# Shaping a nanobody for an acidic, partly hydrophobic site on L-rhamnose mutarotase

This site on bacterial L-rhamnose mutarotase mixes two kinds of chemistry. Aspartates, glutamates and a few basic residues lie among leucines and aromatic rings, mostly on helices. A binder has to cover the nonpolar patches without stranding the neighboring charges away from water or a partner.

Target sequence: MTKRYTMALDLKDDPTLIAEYEKFHQAVWPEIQKSIKDAGIEVMEIYRWENRLFMIMETTEDFSFEKKAAMDAANPKVREWEDLMWTYQQGLPGVPEGEKWQVMNKIFEL

Starting nanobody (VHH): QVQLQESGGGLVQPGGSLRLSCAASGTVIRKSTMGWYRQAPGKERELVASIVPSGFTQYAESVEGRFTISRDNVKNTLYLQMNSLKPEDTAMYYCRDLKTLSWGQGTQVTVSS

Here is the predicted structure of the unmutated complex.
């Protein structure tokens, strides 16, 4: 029925930038919230430990990352938000330049 | 290495204007998010304005409509135009390259009668 994804990304390891990033997420732009819902994402939660981010998403069954990417590319507000967010974010070690969130593998389920 | 040098600070009366400059070397400001920060005595540095490589800008609520961030990519120089200055704007102002995490030395702005 629903699909669940977990993803990781880093923030630049600077306390001032980390605080700014969190502040933007206290009032995420309405256009961004709408774009997330329109893509079939029903739940999105982002957690932080030090400079590491962890995201949980739950989606409709017909959700696809390819479809979301196409919707995002066609939405100027999403491009602005993503450019702004990249100021604060950095890729995980070993990830190709420019790639952001990485989908994690499930290694255990009770 | 990255060097950022601010200038243009000074003493100004309430309602006045100042234009800050930040000359950059060792980095290409068009390729970085650049920011202006300020720090009043006894307070933490706070973001005032920023400009991302694409040219999109952000402002703190307290300065929106009064301050304008801009850049000259040929001169590799960042600017902050500050209009309608208030005593609350009194602070040391810093330029920052958010890609390299480099700070400038700061320039003092004092708004007082």
């Amino acid at each position: 029925m629903t699909k669940r994804y977990t993803m990781a990304l880093d923030l630049k390891d600077d306390p001032t930038l980390i605080a700014e990033y969190e502040k933007f997420h206290q009032a995420v732009w309405p256009e961004i919230q709408k774009s997330i819902k329109d893509a079939g994402i029903e739940v999105m939660e982002i957690y932080r430990w030090e400079n590491r981010l962890f995201m949980i998403m739950e989606t409709t069954e017909d959700f696809s990352f390819e479809k979301k990417a196409a919707m995002d590319a066609a939405n100027p507000k999403v491009r602005e938000w993503e450019d702004l967010m990249w100021t604060y974010q950095q890729g995980l070690p070993g990830v190709p330049e420019g790639e952001k969130w990485q989908v994690m593998n499930k290694i255990f389920e009770l | 290495q990255v060097q950022l040098q601010e200038s243009g600070g000074g003493l100004v009366q309430p309602g006045g204007s100042l234009r800050l400059s930040c000359a950059a070397s060792g980095t290409v400001i068009r390729k970085s998010t650049m920011g202006w920060y300020r720090q009043a005595p006894g307070k933490e540095r706070e973001l005032v304005a920023s400009i991302v490589p694409s040219g999109f800008t952000q402002y703190a609520e307290s300065v929106e409509g009064r301050f304008t961030i801009s850049r000259d990519n040929v001169k590799n120089t960042l600017y902050l135009q500050m209009n309608s200055l208030k005593p609350e704007d009194t602070a040391m102002y810093y330029c920052r390259d958010l890609k390299t995490l480099s700070w400038g030395q700061g320039t003092q702005v004092t708004v007082s009668s």

Numbering runs sequentially along each chain, with no antibody scheme applied. Every structure and binding outcome here is a computer prediction rather than a measurement.

At the start, the nanobody's CDR1 meets target T87, its CDR2 lies against F24, W29, E80, D83 and L84, and its CDR3 reaches K12, D14, L17 and T87. Framework residues Y37 and L47 cover target E20. Each trial is compared with the reference, meaning the best design so far, and mutations are always in the nanobody.

## Trial 1: L101E

L101E, in CDR3, is strongly disfavored by the calculation. The leucine packs against target D14, whereas the glutamate variant has no reliable docked structure. Putting one carboxylate beside another is a plausible cause.

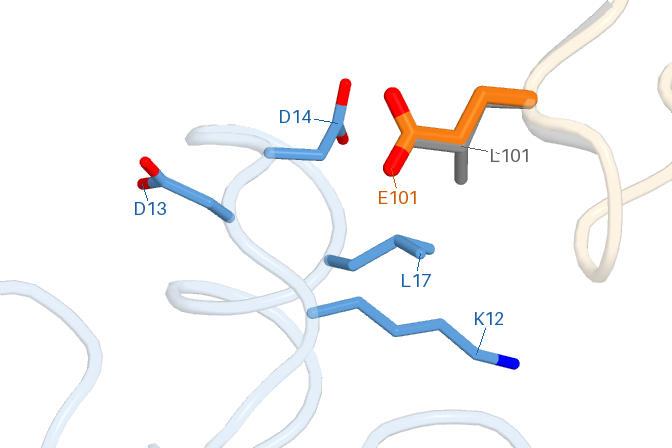
L101E overlaid on the earlier pose near target K12, D13, D14 and L17, with the old side chain gray, the new one orange and target residues blue. Dashes in these pictures mark polar contacts in a single prediction; the text follows the consensus of the predictions, so the two can differ.

## Trial 2: T33L

With T33L in CDR1, predicted affinity is much lower. The threonine both touches and hydrogen-bonds to target T87, and the model cannot place the leucine variant with confidence. Leucine is larger and has no hydroxyl, and either difference could matter.

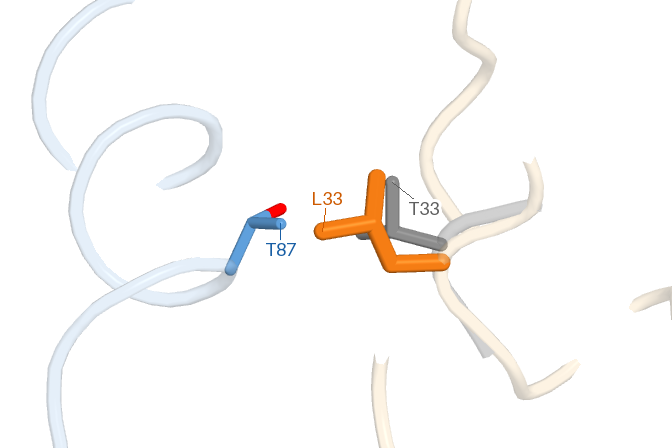
T33L overlaid on the earlier pose beside target T87.

## Trial 3: Q58V

Q58V, in CDR2, comes out far behind in the prediction. The glutamine rests on target F24 and L84, and no dependable complex emerges with valine. Hydrophobic neighbors might seem to invite valine, but it may lack the reach or shape to replace glutamine.

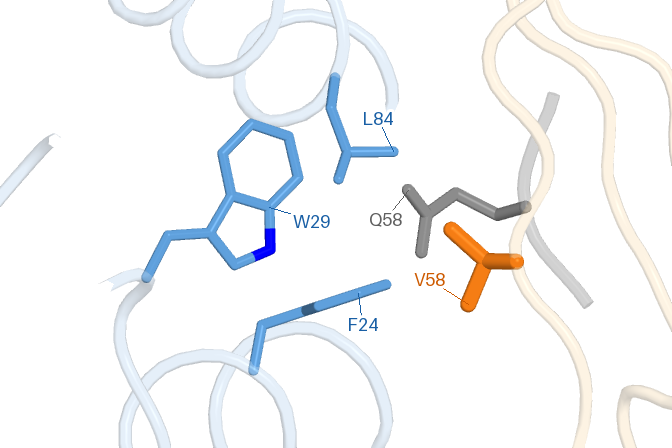
Q58V with target F24, W29 and L84.

## Trial 4: T33N/L101Y

The T33N/L101Y variant is much less likely to bind, by the model. It alters both the CDR1 hydrogen bond to target T87 and the CDR3 packing on D14, and its placement is uncertain. The loss cannot be assigned to either mutation.

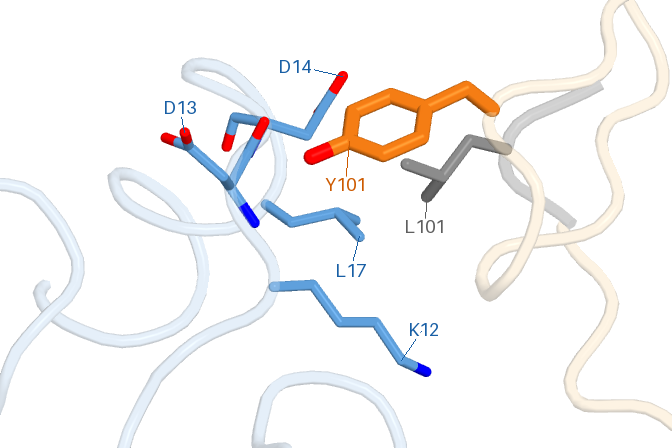
L101Y overlaid on the earlier pose near target K12, D13, D14 and L17.

## Trial 5: F56Q

For F56Q, in CDR2, predicted affinity falls steeply. The phenylalanine lies against target W29 and E80, while the glutamine variant finds no convincing pose. A neutral amide may offer too little here, having neither a ring's broad surface nor a charge to complement E80.

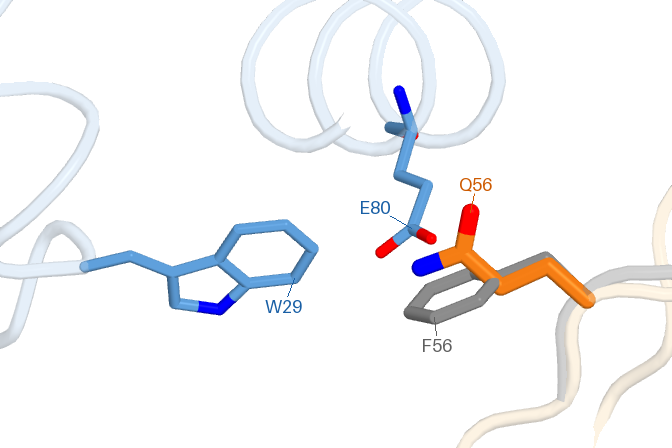
F56Q overlaid on the earlier pose near target W29 and E80.

## Trial 6: F56K/K99E

F56K/K99E is favored by the calculation. In CDR2, K56 keeps the packing on target E80 but gives up W29. In CDR3, the old K99 only grazes target K12, whereas E99 forms a salt bridge with it.

Turning a like-charged pair into an opposite-charged one is an attractive explanation, but lysine may also suit the acidic surroundings of position 56, and this trial cannot divide the credit. Both mutations are carried into the new reference.

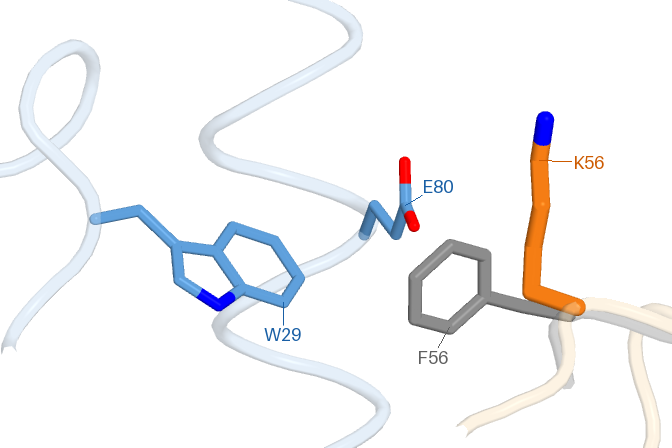
F56K with target W29 and E80.

## Trial 7: T33F

T33F makes binding far less likely, by the model. Threonine's hydrogen bond to target T87 is impossible for a phenyl ring, and the variant has no trustworthy pose. As with leucine, a bulky nonpolar group seems a poor fit for this CDR1 position.

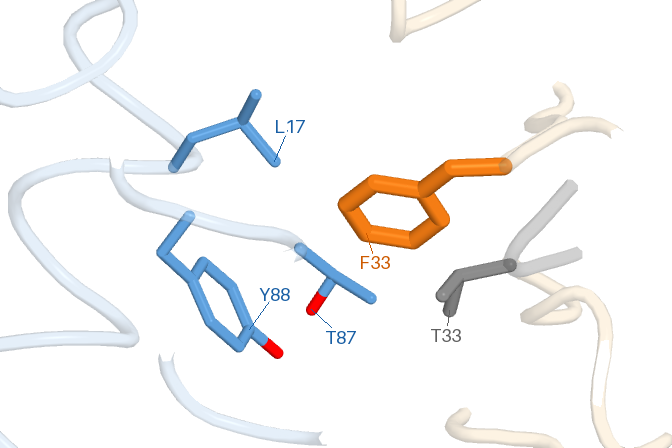
T33F with target L17, T87 and Y88.

## Trial 8: K56Y

With K56Y, predicted affinity is higher. The lysine packs on target E80, and the tyrosine on both E80 and D83. Nearby in CDR2, V52 shifts from target L84 to D83, and S54 recovers a hydrogen bond to D83 that the starting design also makes.

A positive charge is evidently unnecessary here. The broad ring, with a polar tip that tolerates acidic neighbors, may seat the loop better along the helix. The reference now carries Y56 and E99.

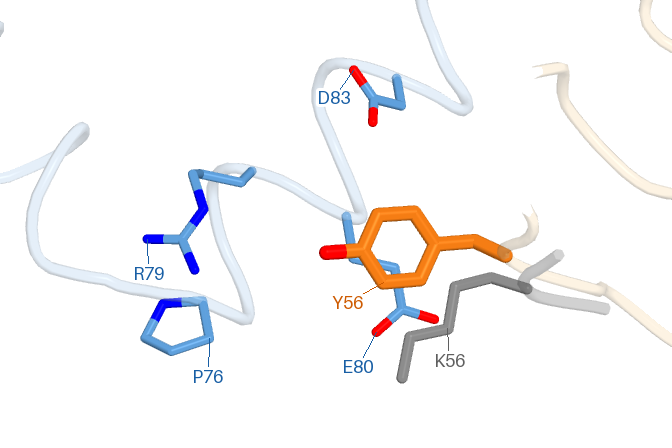
K56Y with target P76, R79, E80 and D83.

## Trial 9: Q58L/E99Q

Q58L/E99Q falls far behind in the prediction. In the reference, Q58 packs on target W29 and L84, but L58 touches F24 instead. Q99 loses the salt bridge and hardly meets target K12. The rest of CDR2 adjusts too: Y56 trades target D83 for W29, and V52 picks up L84.

The added hydrophobic contacts do not compensate. Either the lost charge pair or the rearranged loop could be responsible, or both.

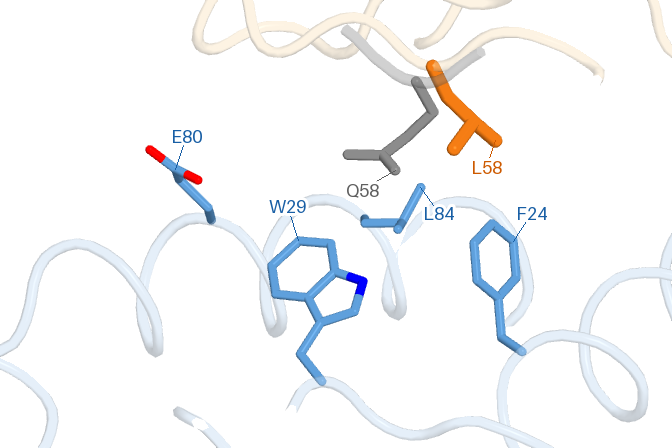
Q58L with target F24, W29, E80 and L84.

## Trial 10: V52R

The calculation heavily disfavors V52R, in CDR2. The valine packs on target D83, so arginine might look like a natural salt-bridge partner, yet no reliable complex results. There may be too little room for so long a side chain against the helix.

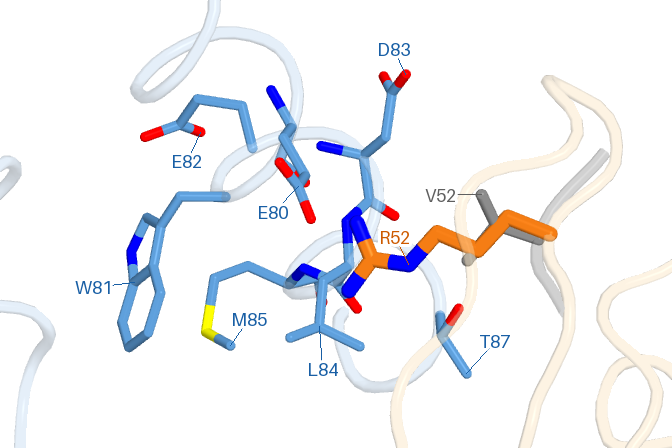
V52R overlaid on the earlier pose beside target residues including E80, D83, L84 and T87.

## Trial 11: S54H

Predicted affinity is lower with S54H. Serine and histidine both hydrogen-bond to target D83 from this CDR2 position, so the contacts do not explain the difference. The larger ring may make the bond with less comfortable geometry.

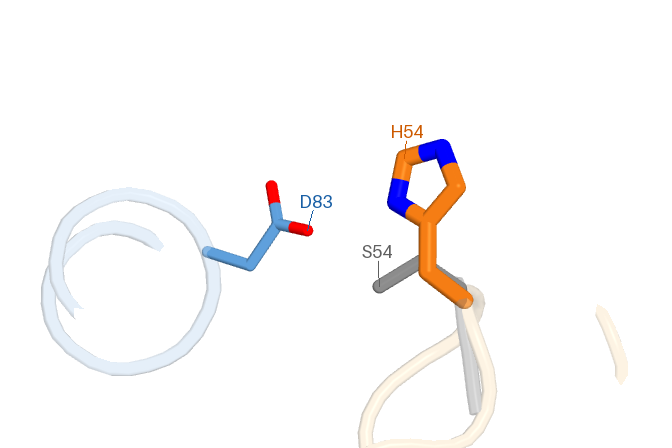
S54H with target D83.

## Trial 12: R96G

R96G, in CDR3, is much less likely to bind, by the model. The arginine forms a salt bridge with target D14, and the glycine variant cannot be docked with confidence. That charge pair may be an anchor, although glycine also removes bulk and could loosen the loop.

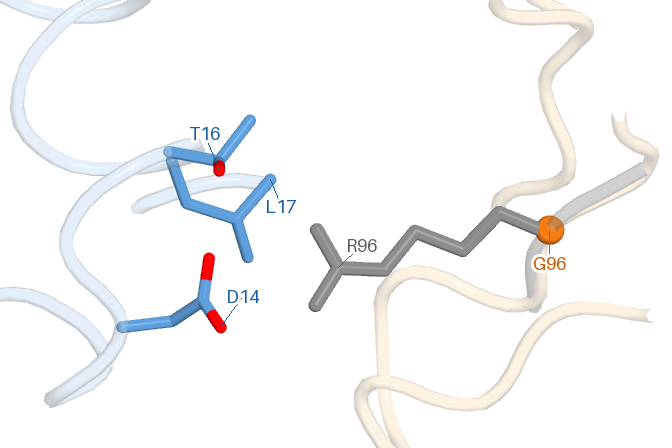
R96G overlaid on the earlier pose near target D14, T16 and L17.

## Trial 13: S54Y/L98M

The prediction puts S54Y/L98M well behind the reference. Y54 packs on target D83 without serine's hydrogen bond, and Y56 loses its own contact with D83. In CDR3, L98 touches target L17 and T87, while M98 keeps T87 and exchanges L17 for Y88. With both loops disturbed, the effect of methionine alone is unknown.

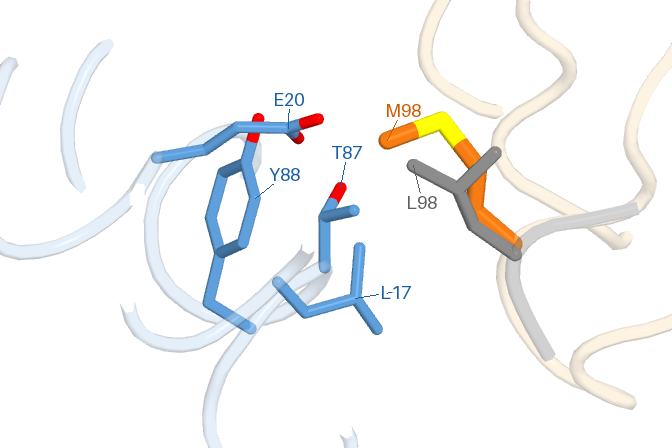
L98M with target L17, E20, T87 and Y88.

## Trial 14: R96N

R96N sharply lowers predicted affinity. Asparagine is polar but short and neutral, so it cannot reproduce the salt bridge to target D14, and the binding mode becomes uncertain. Since it fares badly without glycine's flexibility, arginine's charge and reach are the likelier requirements.

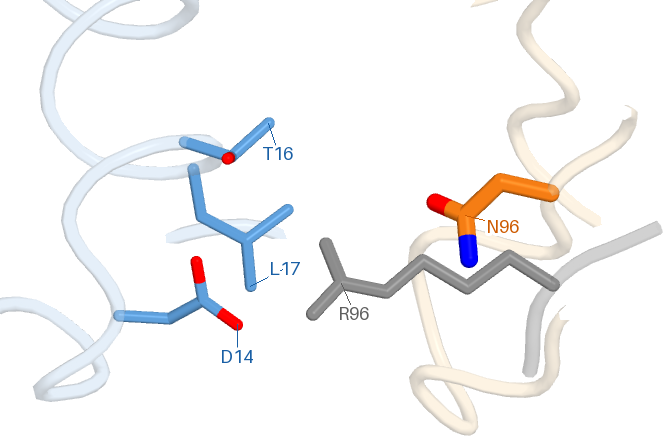
R96N overlaid on the earlier pose near target D14, T16 and L17.

## Trial 15: S54Y

On its own, S54Y is strongly disfavored by the calculation. The serine hydrogen-bonds to target D83, and the tyrosine variant has no dependable pose. This mutation could therefore account for the loss in trial 13 by itself. Serine, histidine and tyrosine rank in that order, suggesting that this position wants a small donor.

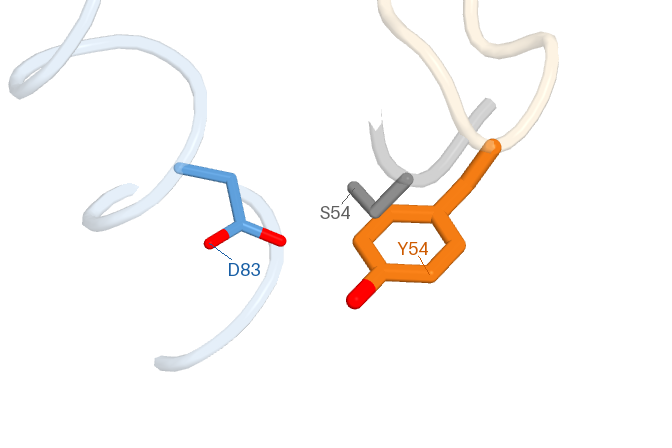
S54Y with target D83.

## Trial 16: T33S

T33S leaves predicted affinity about the same. Serine retains both the hydrogen bond and the packing with target T87, although nanobody L98 loses its contact with target L17. Set beside leucine and phenylalanine, this suggests that a small hydroxyl-bearing side chain is what counts and that threonine's methyl is dispensable. The reference keeps T33.

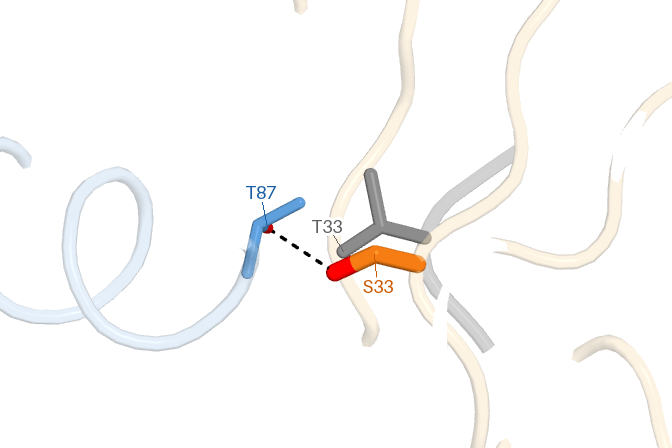
T33S with target T87.

## Trial 17: S54Y/R96E

With S54Y/R96E, binding is far less likely, by the model. The pair replaces the serine that bonds to target D83 and reverses the charge facing target D14, leaving no credible pose. Repulsion from D14 is plausible, but S54Y alone already causes a large loss, so the reversal cannot be judged separately.

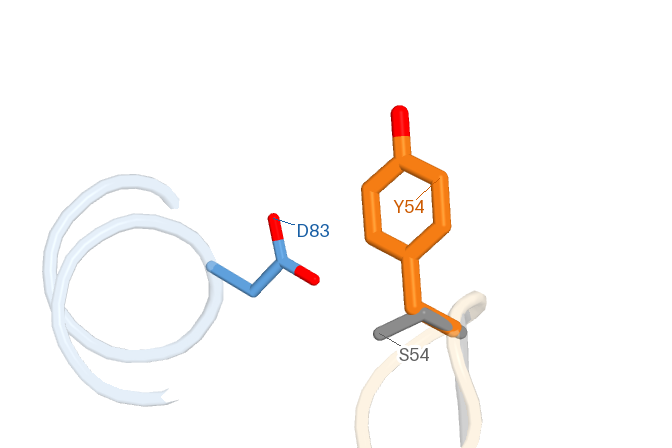
S54Y overlaid on the earlier pose beside target D83.

## What this target wants from a binder

The best design overall comes from trial 8 and differs from the start by F56Y/K99E. It comes out far ahead of the starting nanobody in the prediction, with a confidently modelled interface.

Final sequence: QVQLQESGGGLVQPGGSLRLSCAASGTVIRKSTMGWYRQAPGKERELVASIVPSGYTQYAESVEGRFTISRDNVKNTLYLQMNSLKPEDTAMYYCRDLETLSWGQGTQVTVSS

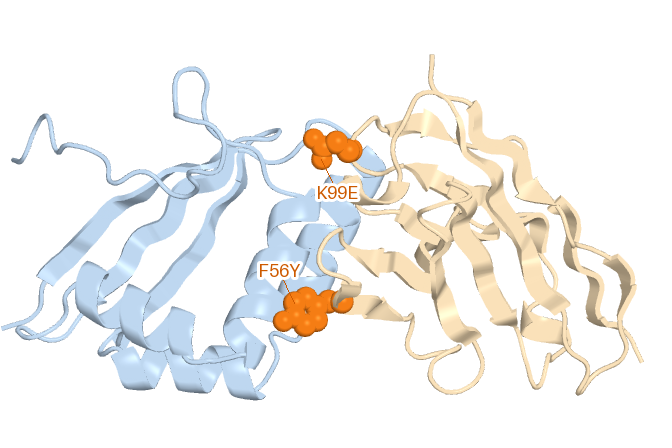
The final complex, with the target pale blue, the nanobody pale orange and the side chains that differ from the start as orange spheres.

In CDR3, the predictions favor complementary charges: a long, positive R96 for target D14 and a negative E99 for target K12, though E99 is never tested alone. Beside them, leucines 98 and 101 cover target L17, and also touch T87 and D14 respectively.

In CDR1 and CDR2, the predictions favor small hydroxyl groups at the hydrogen-bonding positions: threonine or serine at 33 for target T87, and serine at 54 for D83. Position 56 does best with tyrosine across target E80 and D83, supported by a compact V52 on D83 and by Q58 on W29 and L84. Framework Y37 and L47 still cover target E20, but neither is varied, so their importance is untested.

By the model, the things to avoid are bulky side chains at 33 and 54, arginine at 52, glutamine at 56, valine at 58, a short neutral residue at 96, and glutamate at 101 beside target D14. Matching charge or hydrophobicity appears to help only when the side chain also fits the space available.